The cupin domain-containing protein from Eubacteriales posed a problem of mixed chemistry. Its site spread across strands and loops where leucine and valine lay among lysines, aspartates and histidines, so an antibody Fv had to cover nonpolar surface while accommodating the charged and hydrogen-bonding groups beside it.

Target sequence: MLAKVLKDEGLIKSINGVNFVHKILKKGDVIDKHNHPGKEIVFAVMKGSFEITIGEEEKHLVKAGEALNFDGTNTISAVALDDSESLVVLVNKE

Starting Fv: VH: QVQLQESGPGLVKPSQTLSLTCSFSGFSLALSQGRFGWIRQPSGKGLEWLAHINKYDKKAYNPSLKSRLTISKDTSKNQVSLKITSVTAADTAVYFCARYNDNIDALDSWGQGTLVTVSS VL: DIQMTQSTSSLSASVGDRVTITCRASQSIDGTVNWYQQKPGKAVKLLIYWADSLQSGVPSRFSGSGSGTDYTLTISSLQQEDFATYFCQQEEGYIWTFGQGTKLEIK

The predicted pose of the binder on its target:
């Protein structure tokens, strides 16, 4: 096979210092507060919407078709506002 | 800060049921998406995973021990518990509870462990 | 089930040494290997997740690498507080599997 479909939940690929994480949440589910020091992060919403908190107090509403970029030193938490999915891309900064 | 504390009987006689409790602070078990589990270590030996449980009460057990293990969760008390039936001297170990953080796929918080000795 | 093997049970080293600890999976895995530090009487500490990602608060002298079946933990310049037992771990099919541990002792 020349290509592979990546559709499972969780860490779906790690390559050349880049991690790809597929998150699947039901409405009202949370992403617990955590961080990823040394990484640059793109949180891309594929379905639904999230209320995302960065650094304890900075809130963003991010909908399907949008992405949030932040430095992984900062904490992230989130609430799924409806049944939602995201692809999170984490890039080692060095 | 998330803190975990194991509580256990210290000494248990063979054939009895060993009961362990993990209490959480700085963290709400009812709201967490992570998994919580038990790992043990006999003296001078490696780590052996026993069981874990998630927010939806989905449970997983070490297949070699499954018939003797029961994991449960009490969100009102912010506690996770493990029972091991029909204990023998082979169950003498330090027992740890730990949180598996599904955002990093790792056990990022551990208790300090509690020693349980099975002795006549 | 996937087994994790740390073929070296103990290593002797001196402060300042570069130390490498290895872990081998019984079949290829996709980079979900974690490394932990254990000291007597203390809570186990996560060092590395996803094979090479440094956990918050862990000194930068610790690093991880590997893919497929072969994974390593490296301490670039060993400090007195680094003498401990180191475990690799992975999760597949909701089963957590640990390596046997490698005890790092003062030479």
């Amino acid at each position: 096979m020349l290509a592979k479909v990546l559709k499972d939940e969780g860490l779906i690929k790690s390559i050349n210092g880049v991690n790809f994480v597929h998150k699947i949440l039901k409405k009202g589910d949370v992403i617990d507060k955590h961080n990823h020091p040394g990484k640059e992060i793109v949180f891309a919403v594929m379905k639904g919407s999230f209320e995302i908190t960065i650094g304890e107090e900075e809130k963003h509403l991010v909908k399907a078709g949008e992405a949030l970029n932040f430095d992984g030193t900062n904490t992230i938490s989130a609430v799924a506002l409806d049944d939602s999915e995201s692809l999170v891309v984490l890039v080692n900064k060095e | 800060q998330v803190q975990l504390q194991e509580s256990g009987p210290g000494l248990v006689k063979p054939s009895q049921t060993l009961s362990l409790t993990c209490s959480f602070s700085g963290f709400s078990l009812a709201l967490s998406q992570g998994r919580f589990g038990w790992i043990r270590q006999p003296s001078g030996k490696g780590l052996e995973w026993l069981a874990h449980i998630n927010k939806y009460d989905k449970k997983a057990y070490n297949p070699s021990l499954k018939s003797r293990l029961t994991i449960s969760k009490d969100t009102s008390k912010n506690q996770v518990s493990l029972k091991i039936t029909s204990v023998t001297a082979a169950d003498t170990a330090v027992y740890f509870c730990a949180r598996y953080n599904d955002n990093i796929d790792a056990l990022d918080s551990w208790g300090q462990g509690t020693l349980v000795t099975v002795s006549s | 089930d996937i087994q994790m093997t740390q073929s070296t049970s103990s290593l002797s080293a001196s402060v300042g040494d570069r130390v490498t600890i290895t872990c081998r999976a019984s079949q290829s895995i996709d980079g979900t290997v974690n490394w932990y530090q254990q000291k007597p009487g203390k809570a186990v500490k996560l060092l590395i997740y996803w094979a090479d990602s440094l956990q918050s608060g862990v000194p930068s002298r610790f690093s991880g690498s590997g893919s497929g079946t072969d994974y390593t933990l490296t301490i670039s310049s060993l400090q007195q507080e680094d003498f401990a037992t180191y475990f690799c771990q992975q999760e597949e099919g909701y089963i957590w599997t640990f390596g046997q541990g490698t005890k790092l002792e003062i030479k």

All structures here were computed models, and every binding outcome was a prediction drawn from them rather than a measurement. HC and LC mark the binder's heavy and light chains, and residues without either label belong to the target. Numbering is sequential along each chain.

The first variant carried LC Glu92His in CDR-L3, and predicted affinity was essentially unchanged. Neither side chain held a steady contact with the target, which probably explained why the charge mattered so little. The starting Fv remained the working design.

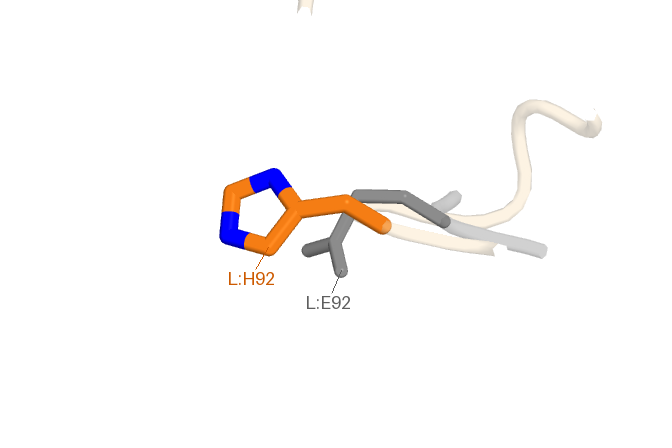
LC Glu92His, with the old side chain gray and the new one orange; target residues, blue in close-ups, were too distant to draw here. Dashes in these pictures mark polar contacts in a single prediction; the text goes by what most predictions agree on, which may be fewer bonds.

Combining HC Ser32Phe in CDR-H1 with HC Asn103Asp in CDR-H3 gave far lower predicted affinity. The serine had hydrogen-bonded to target Asp32, while the asparagine had bonded to Lys23 and His34 and rested against the latter. The variant could not be placed reliably on the target, so its contacts were unknown. A bulky ring replacing a hydroxyl, or the loss of an amide donor, could have been responsible.

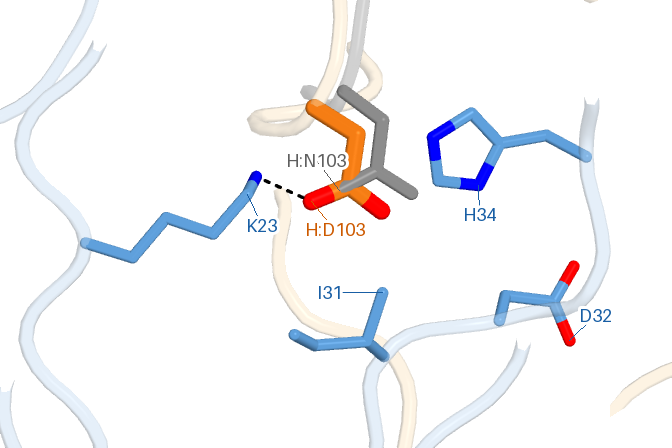
HC Asn103Asp with target Lys23, Ile31, Asp32 and His34.

Next came HC Asp102Glu with LC Tyr49Thr, and predicted affinity was lower. The framework tyrosine had both packed against and hydrogen-bonded to target His36, whereas the shorter threonine made no lasting contact. In CDR-H3, glutamate lost the aspartate's faint contact with Lys23. The bond from HC Asn103 to His34 and the packing of LC Ser56 against Pro37 also disappeared.

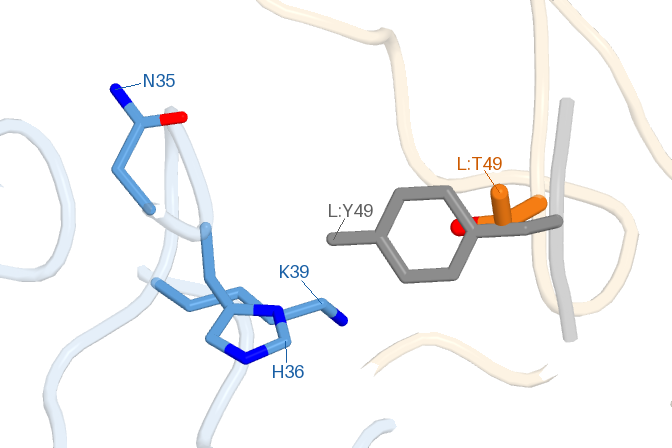
LC Tyr49Thr with target Asn35, His36 and Lys39.

HC Ser32Thr alone left predicted affinity about level. Threonine only grazed target Asp32, giving up the serine's hydrogen bond, while HC Asp105 gained a bond to the backbone of Leu11. Either the two changes balanced or the serine's bond was worth little. The swap was not kept.

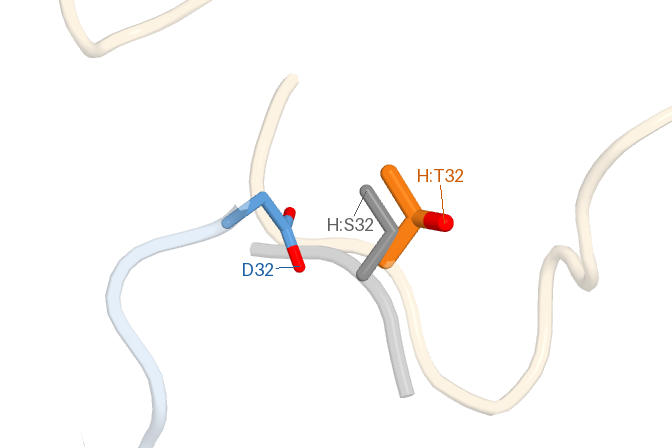
HC Ser32Thr with target Asp32.

With LC Tyr49Glu and LC Leu54Arg, predicted affinity came out lower. Arginine in CDR-L2 stayed as marginal to target Pro37 as leucine had been, but glutamate scarcely reached His36, and HC Asn103 again lost its bond to His34. Both variants lacking the tyrosine thus disturbed the same two histidines, suggesting that its ring helped seat the binder on their loop, although neither changed it alone.

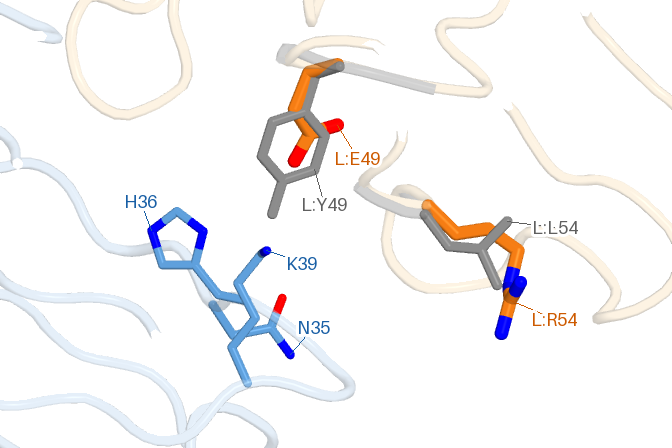
LC Tyr49Glu and LC Leu54Arg with target Asn35, His36 and Lys39.

LC Asp30Glu in CDR-L1 made no appreciable difference to predicted affinity. Aspartate had merely brushed target Leu11, and the longer acid found no steady partner, so there seemed little to lose or gain.

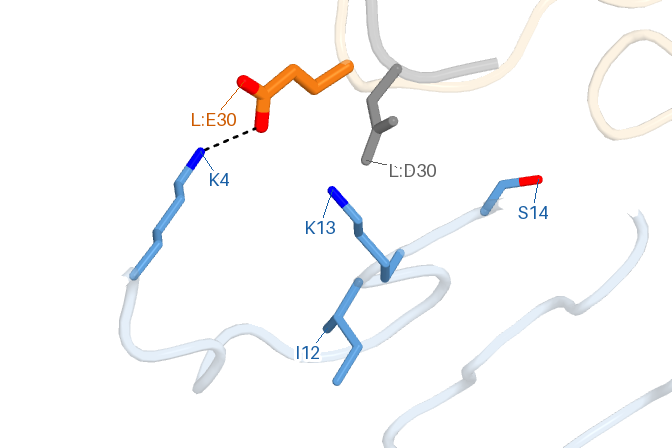
LC Asp30Glu with target Lys4, Ile12, Lys13 and Ser14.

HC Ile104Phe in CDR-H3 gave higher predicted affinity. Isoleucine had only skimmed target His36, whereas phenylalanine packed against both His34 and His36, plausibly because a broad, flat ring suited the imidazoles. Nearby, HC Asp102 gained a salt bridge and a backbone hydrogen bond with Lys23, though it also came close to the like charge of Glu9. This variant became the working design.

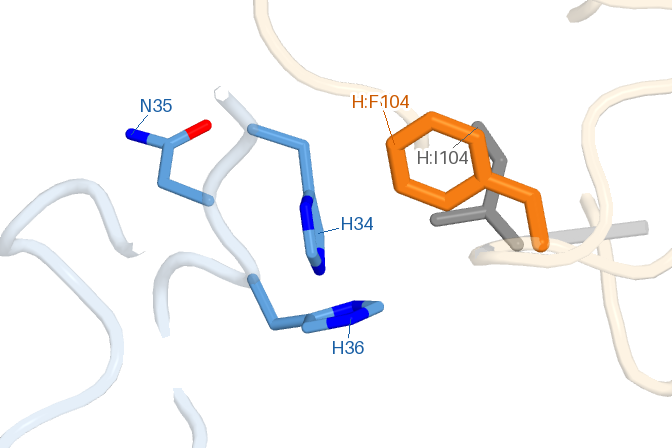
HC Ile104Phe with target His34, Asn35 and His36.

On that background, HC Asp102Ser with HC Phe104Asn left predicted affinity much the same. Asparagine gave up the histidine packing. Serine kept the backbone bond to target Lys23, shedding both the salt bridge and the repulsion from Glu9. Elsewhere, HC Asn103 traded its Lys23 bond for one to the Asp32 backbone, HC Asp105 settled against Gly10, and LC Asp30 paired with Lys4, while HC Ser32 and LC Ser56 lost contacts. Gains may have offset the missing ring, but the pair was not carried forward.

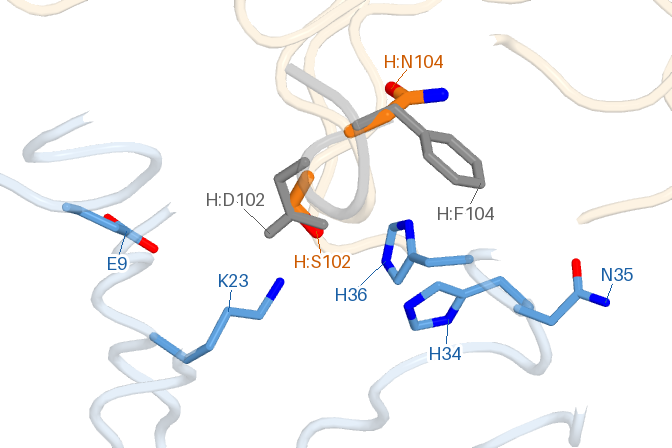
HC Asp102Ser and HC Phe104Asn with target Glu9, Lys23, His34, Asn35 and His36.

HC Phe104Tyr, joined by LC Ser56Asn in CDR-L2, also matched the working design in predicted affinity. Tyrosine preserved the packing on both target histidines and bonded to the Asn35 backbone, while asparagine stayed against Pro37 and bonded to Asn35 too. The added hydrogen bonds may only have repaid the cost of taking polar groups out of water.

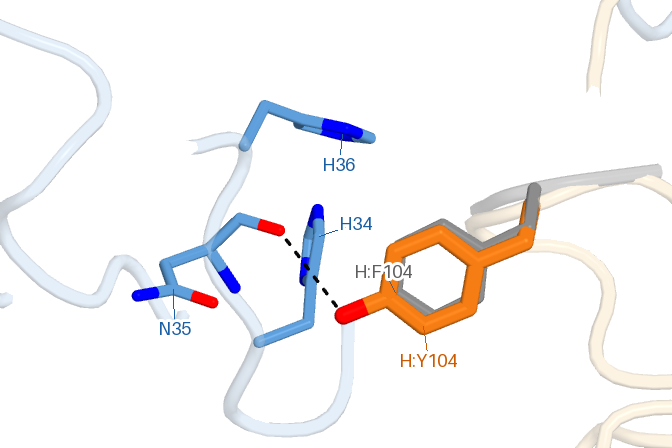
HC Phe104Tyr with target His34, Asn35 and His36.

Lengthening two neighbors, through HC Asp102Glu and HC Asn103Gln, made predicted affinity far lower. Glutamate lost both links to target Lys23 yet remained near Glu9. Glutamine still bonded to Lys23 and lay against Ile31 and His34, but made no hydrogen bond to His34. Since the functional groups were unchanged, this stretch of CDR-H3 appeared sensitive to reach.

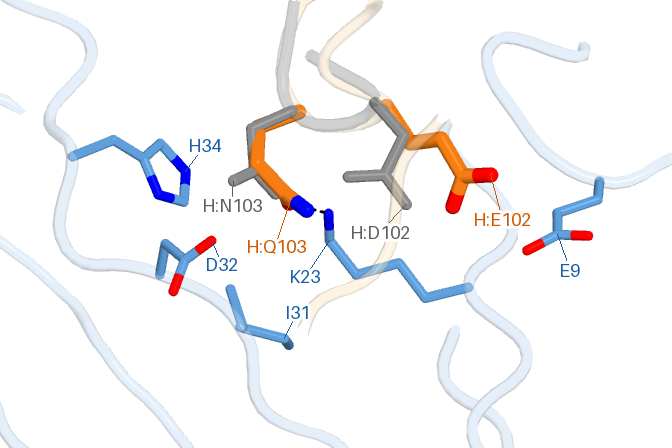
HC Asp102Glu and HC Asn103Gln with target Glu9, Lys23, Ile31, Asp32 and His34.

For the single swap HC Asn103Val, predicted affinity was lower. Valine still packed against target His34 but had no polar group to bond with it or with Lys23. This isolated change suggested that packing could not substitute for the asparagine's hydrogen bonds.

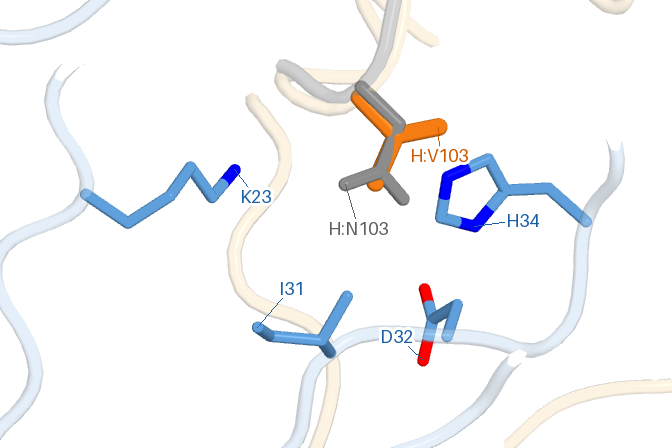
HC Asn103Val with target Lys23, Ile31, Asp32 and His34.

Pairing HC Gln33Met in CDR-H1 with HC Asp102Ser yielded higher predicted affinity. Methionine lay against target Asp29 without the glutamine's hydrogen bond. Serine again kept the backbone bond to Lys23, losing the salt bridge but removing an acid from beside Glu9. As in the earlier serine variant, HC Asn103 bonded to the Asp32 backbone and LC Asp30 paired with Lys4, while HC Ser32 lost its bond to Asp32 and LC Ser56 its packing on Pro37. Relief of repulsion, this time with HC Phe104 present, was a plausible cause, but methionine's share could not be separated. Both swaps entered the working design.

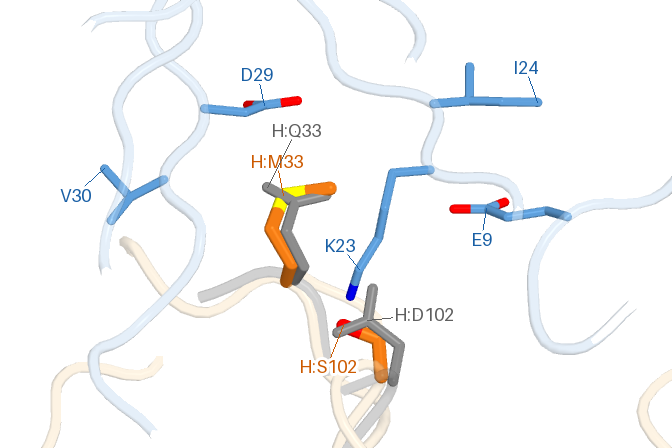
HC Gln33Met and HC Asp102Ser with target Glu9, Lys23, Ile24, Asp29 and Val30.

With LC Thr32Asn in CDR-L1 and LC Ser56Thr, predicted affinity was higher again. Asparagine packed against target Leu11 as its predecessor had, and LC Thr56 stayed at the fringe of Asn35 and Pro37. These contacts did not explain the gain. Both swaps were carried forward.

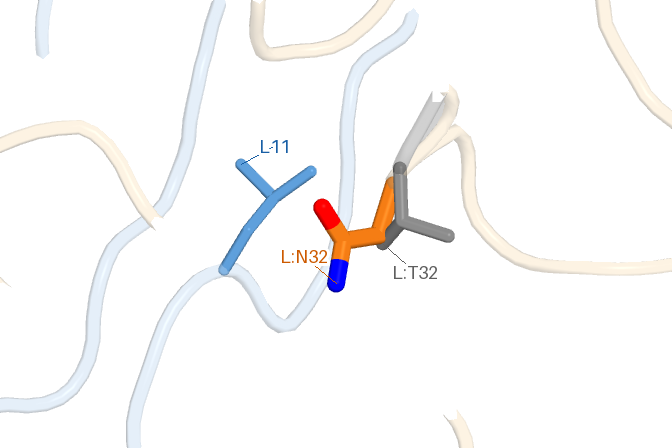
LC Thr32Asn with target Leu11.

LC Gly31Ile together with the reversal LC Asn32Thr gave lower predicted affinity. Isoleucine packed against target Leu11, which glycine had hardly reached, but threonine now only grazed it. LC Asp30 lost its packing and salt bridge with Lys13 and its backbone bond to Ser14. New contacts from LC Trp50 to Lys39 and LC Thr56 to Asn35 apparently did not compensate. Replacing a flexible glycine may have reshaped CDR-L1, though the reversal could also have contributed.

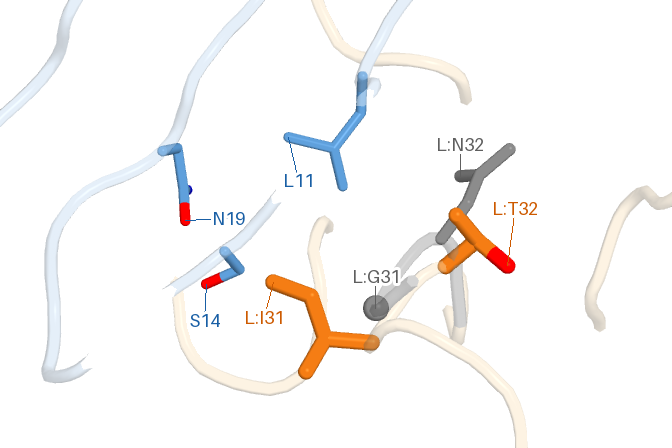
LC Gly31Ile and LC Asn32Thr with target Leu11, Ser14 and Asn19.

When LC Trp50Tyr and LC Asp52Asn were made in CDR-L2, predicted affinity was lower. Tryptophan had spanned target Leu11, Asn19, Val21, His36 and Leu90, with a backbone bond to Ser14, while the smaller tyrosine retained only Leu11 and Val21. Asparagine lost the aspartate's hydrogen bond to Asn92. Bonds from HC Asp105 and LC Asp30 to the target backbone also went. Reduced cover of the nonpolar strand surface was a likely contributor.

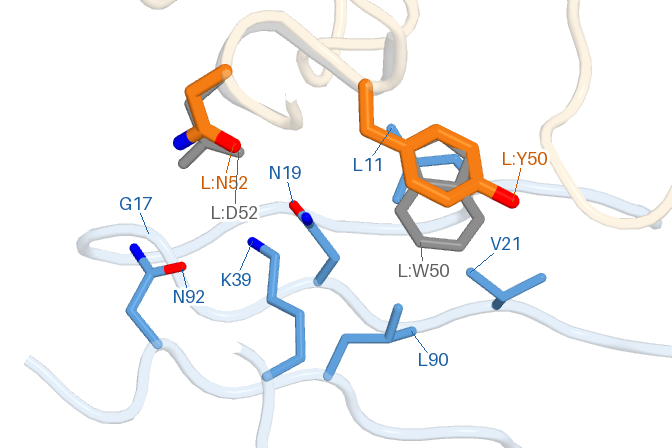
LC Trp50Tyr and LC Asp52Asn with target Leu11, Gly17, Asn19, Val21, Lys39, Leu90 and Asn92.

LC Asp30Glu, repeated on the current working design, left predicted affinity roughly unchanged. By now the aspartate formed salt bridges with target Lys4 and Lys13 and a backbone bond with Ser14. Glutamate kept only the packing and salt bridge at Lys13, and LC Trp50 lost its Ser14 bond as well. An acid reaching Lys13 seemed sufficient, but the aspartate stayed.

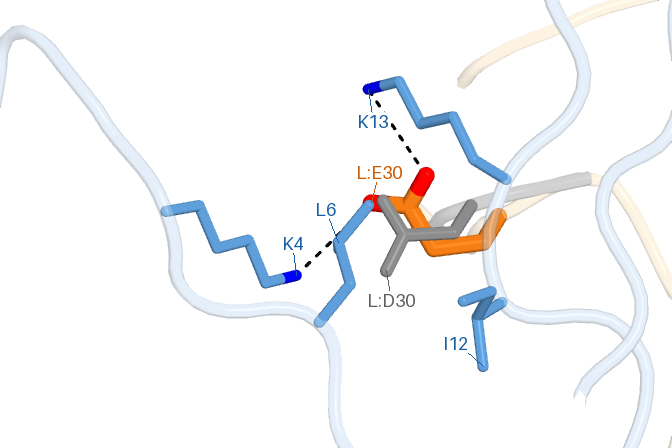
LC Asp30Glu with target Lys4, Leu6, Ile12 and Lys13.

LC Asp30Gly with LC Ala51Trp produced lower predicted affinity. Glycine forfeited both salt bridges and the backbone bond. The new CDR-L2 tryptophan packed against and bonded to target Ser14, which alanine had only brushed, but neighboring LC Trp50 lost its Ser14 bond and its Asn19 packing. The missing acid, crowding between the rings, or both could have accounted for the result.

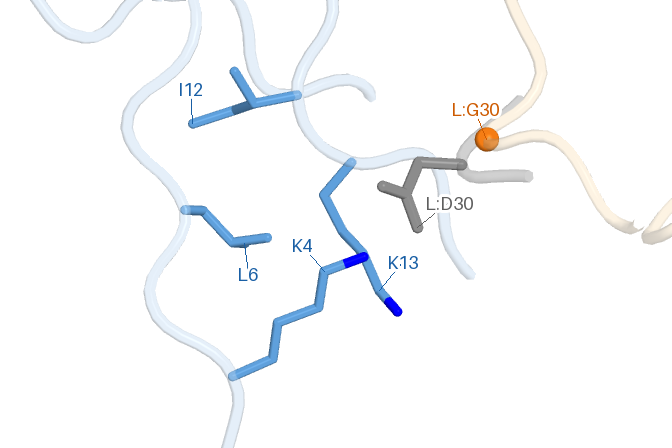
LC Asp30Gly with target Lys4, Leu6, Ile12 and Lys13.

The best design overall carried HC Gln33Met, HC Asp102Ser, HC Ile104Phe, LC Thr32Asn and LC Ser56Thr. Its predicted affinity was far higher than that of the starting Fv, and its interface was modeled with confidence.

Final Fv: VH: QVQLQESGPGLVKPSQTLSLTCSFSGFSLALSMGRFGWIRQPSGKGLEWLAHINKYDKKAYNPSLKSRLTISKDTSKNQVSLKITSVTAADTAVYFCARYNSNFDALDSWGQGTLVTVSS VL: DIQMTQSTSSLSASVGDRVTITCRASQSIDGNVNWYQQKPGKAVKLLIYWADSLQTGVPSRFSGSGSGTDYTLTISSLQQEDFATYFCQQEEGYIWTFGQGTKLEIK

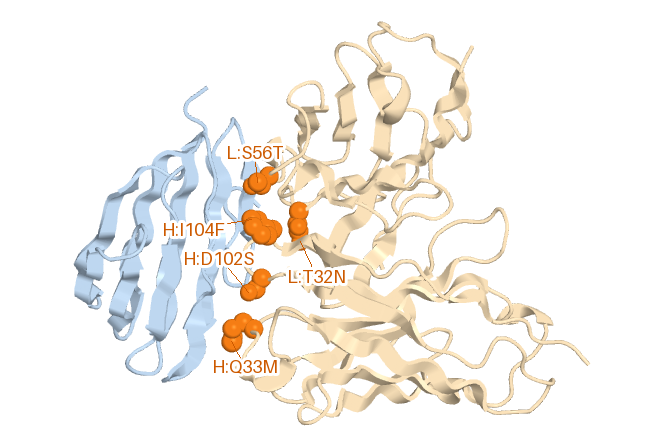
The final complex, with the target pale blue, the binder pale orange and the side chains that differ from the start as orange spheres.

The predictions favored an interface carried by aromatic rings and a well-placed amide. LC Trp50 covered the target's Leu11, Val21 and Leu90 patch, LC Tyr49 met His36, and phenylalanine or tyrosine at HC 104 lay against His34 and His36. Asparagine at HC 103 supplied hydrogen bonds to Lys23, His34 and the Asp32 backbone. Around this core, the favored design placed a small neutral residue at HC 102 near Glu9 and an acid at LC 30 facing Lys13. HC Met33, LC Asn32 and LC Thr56 had support only from paired swaps, and HC Lys55 and HC Tyr56, which engaged Asp29, were never varied.

The models argued against making HC 103 nonpolar and, on the evidence of paired swaps, against lengthening or charging it, placing glutamate at HC 102, shrinking the aromatics at LC 49 and LC 50, or adding bulk at HC 32, LC 31 or LC 51. Extra hydrogen bonds to target Asn35 brought no clear predicted gain.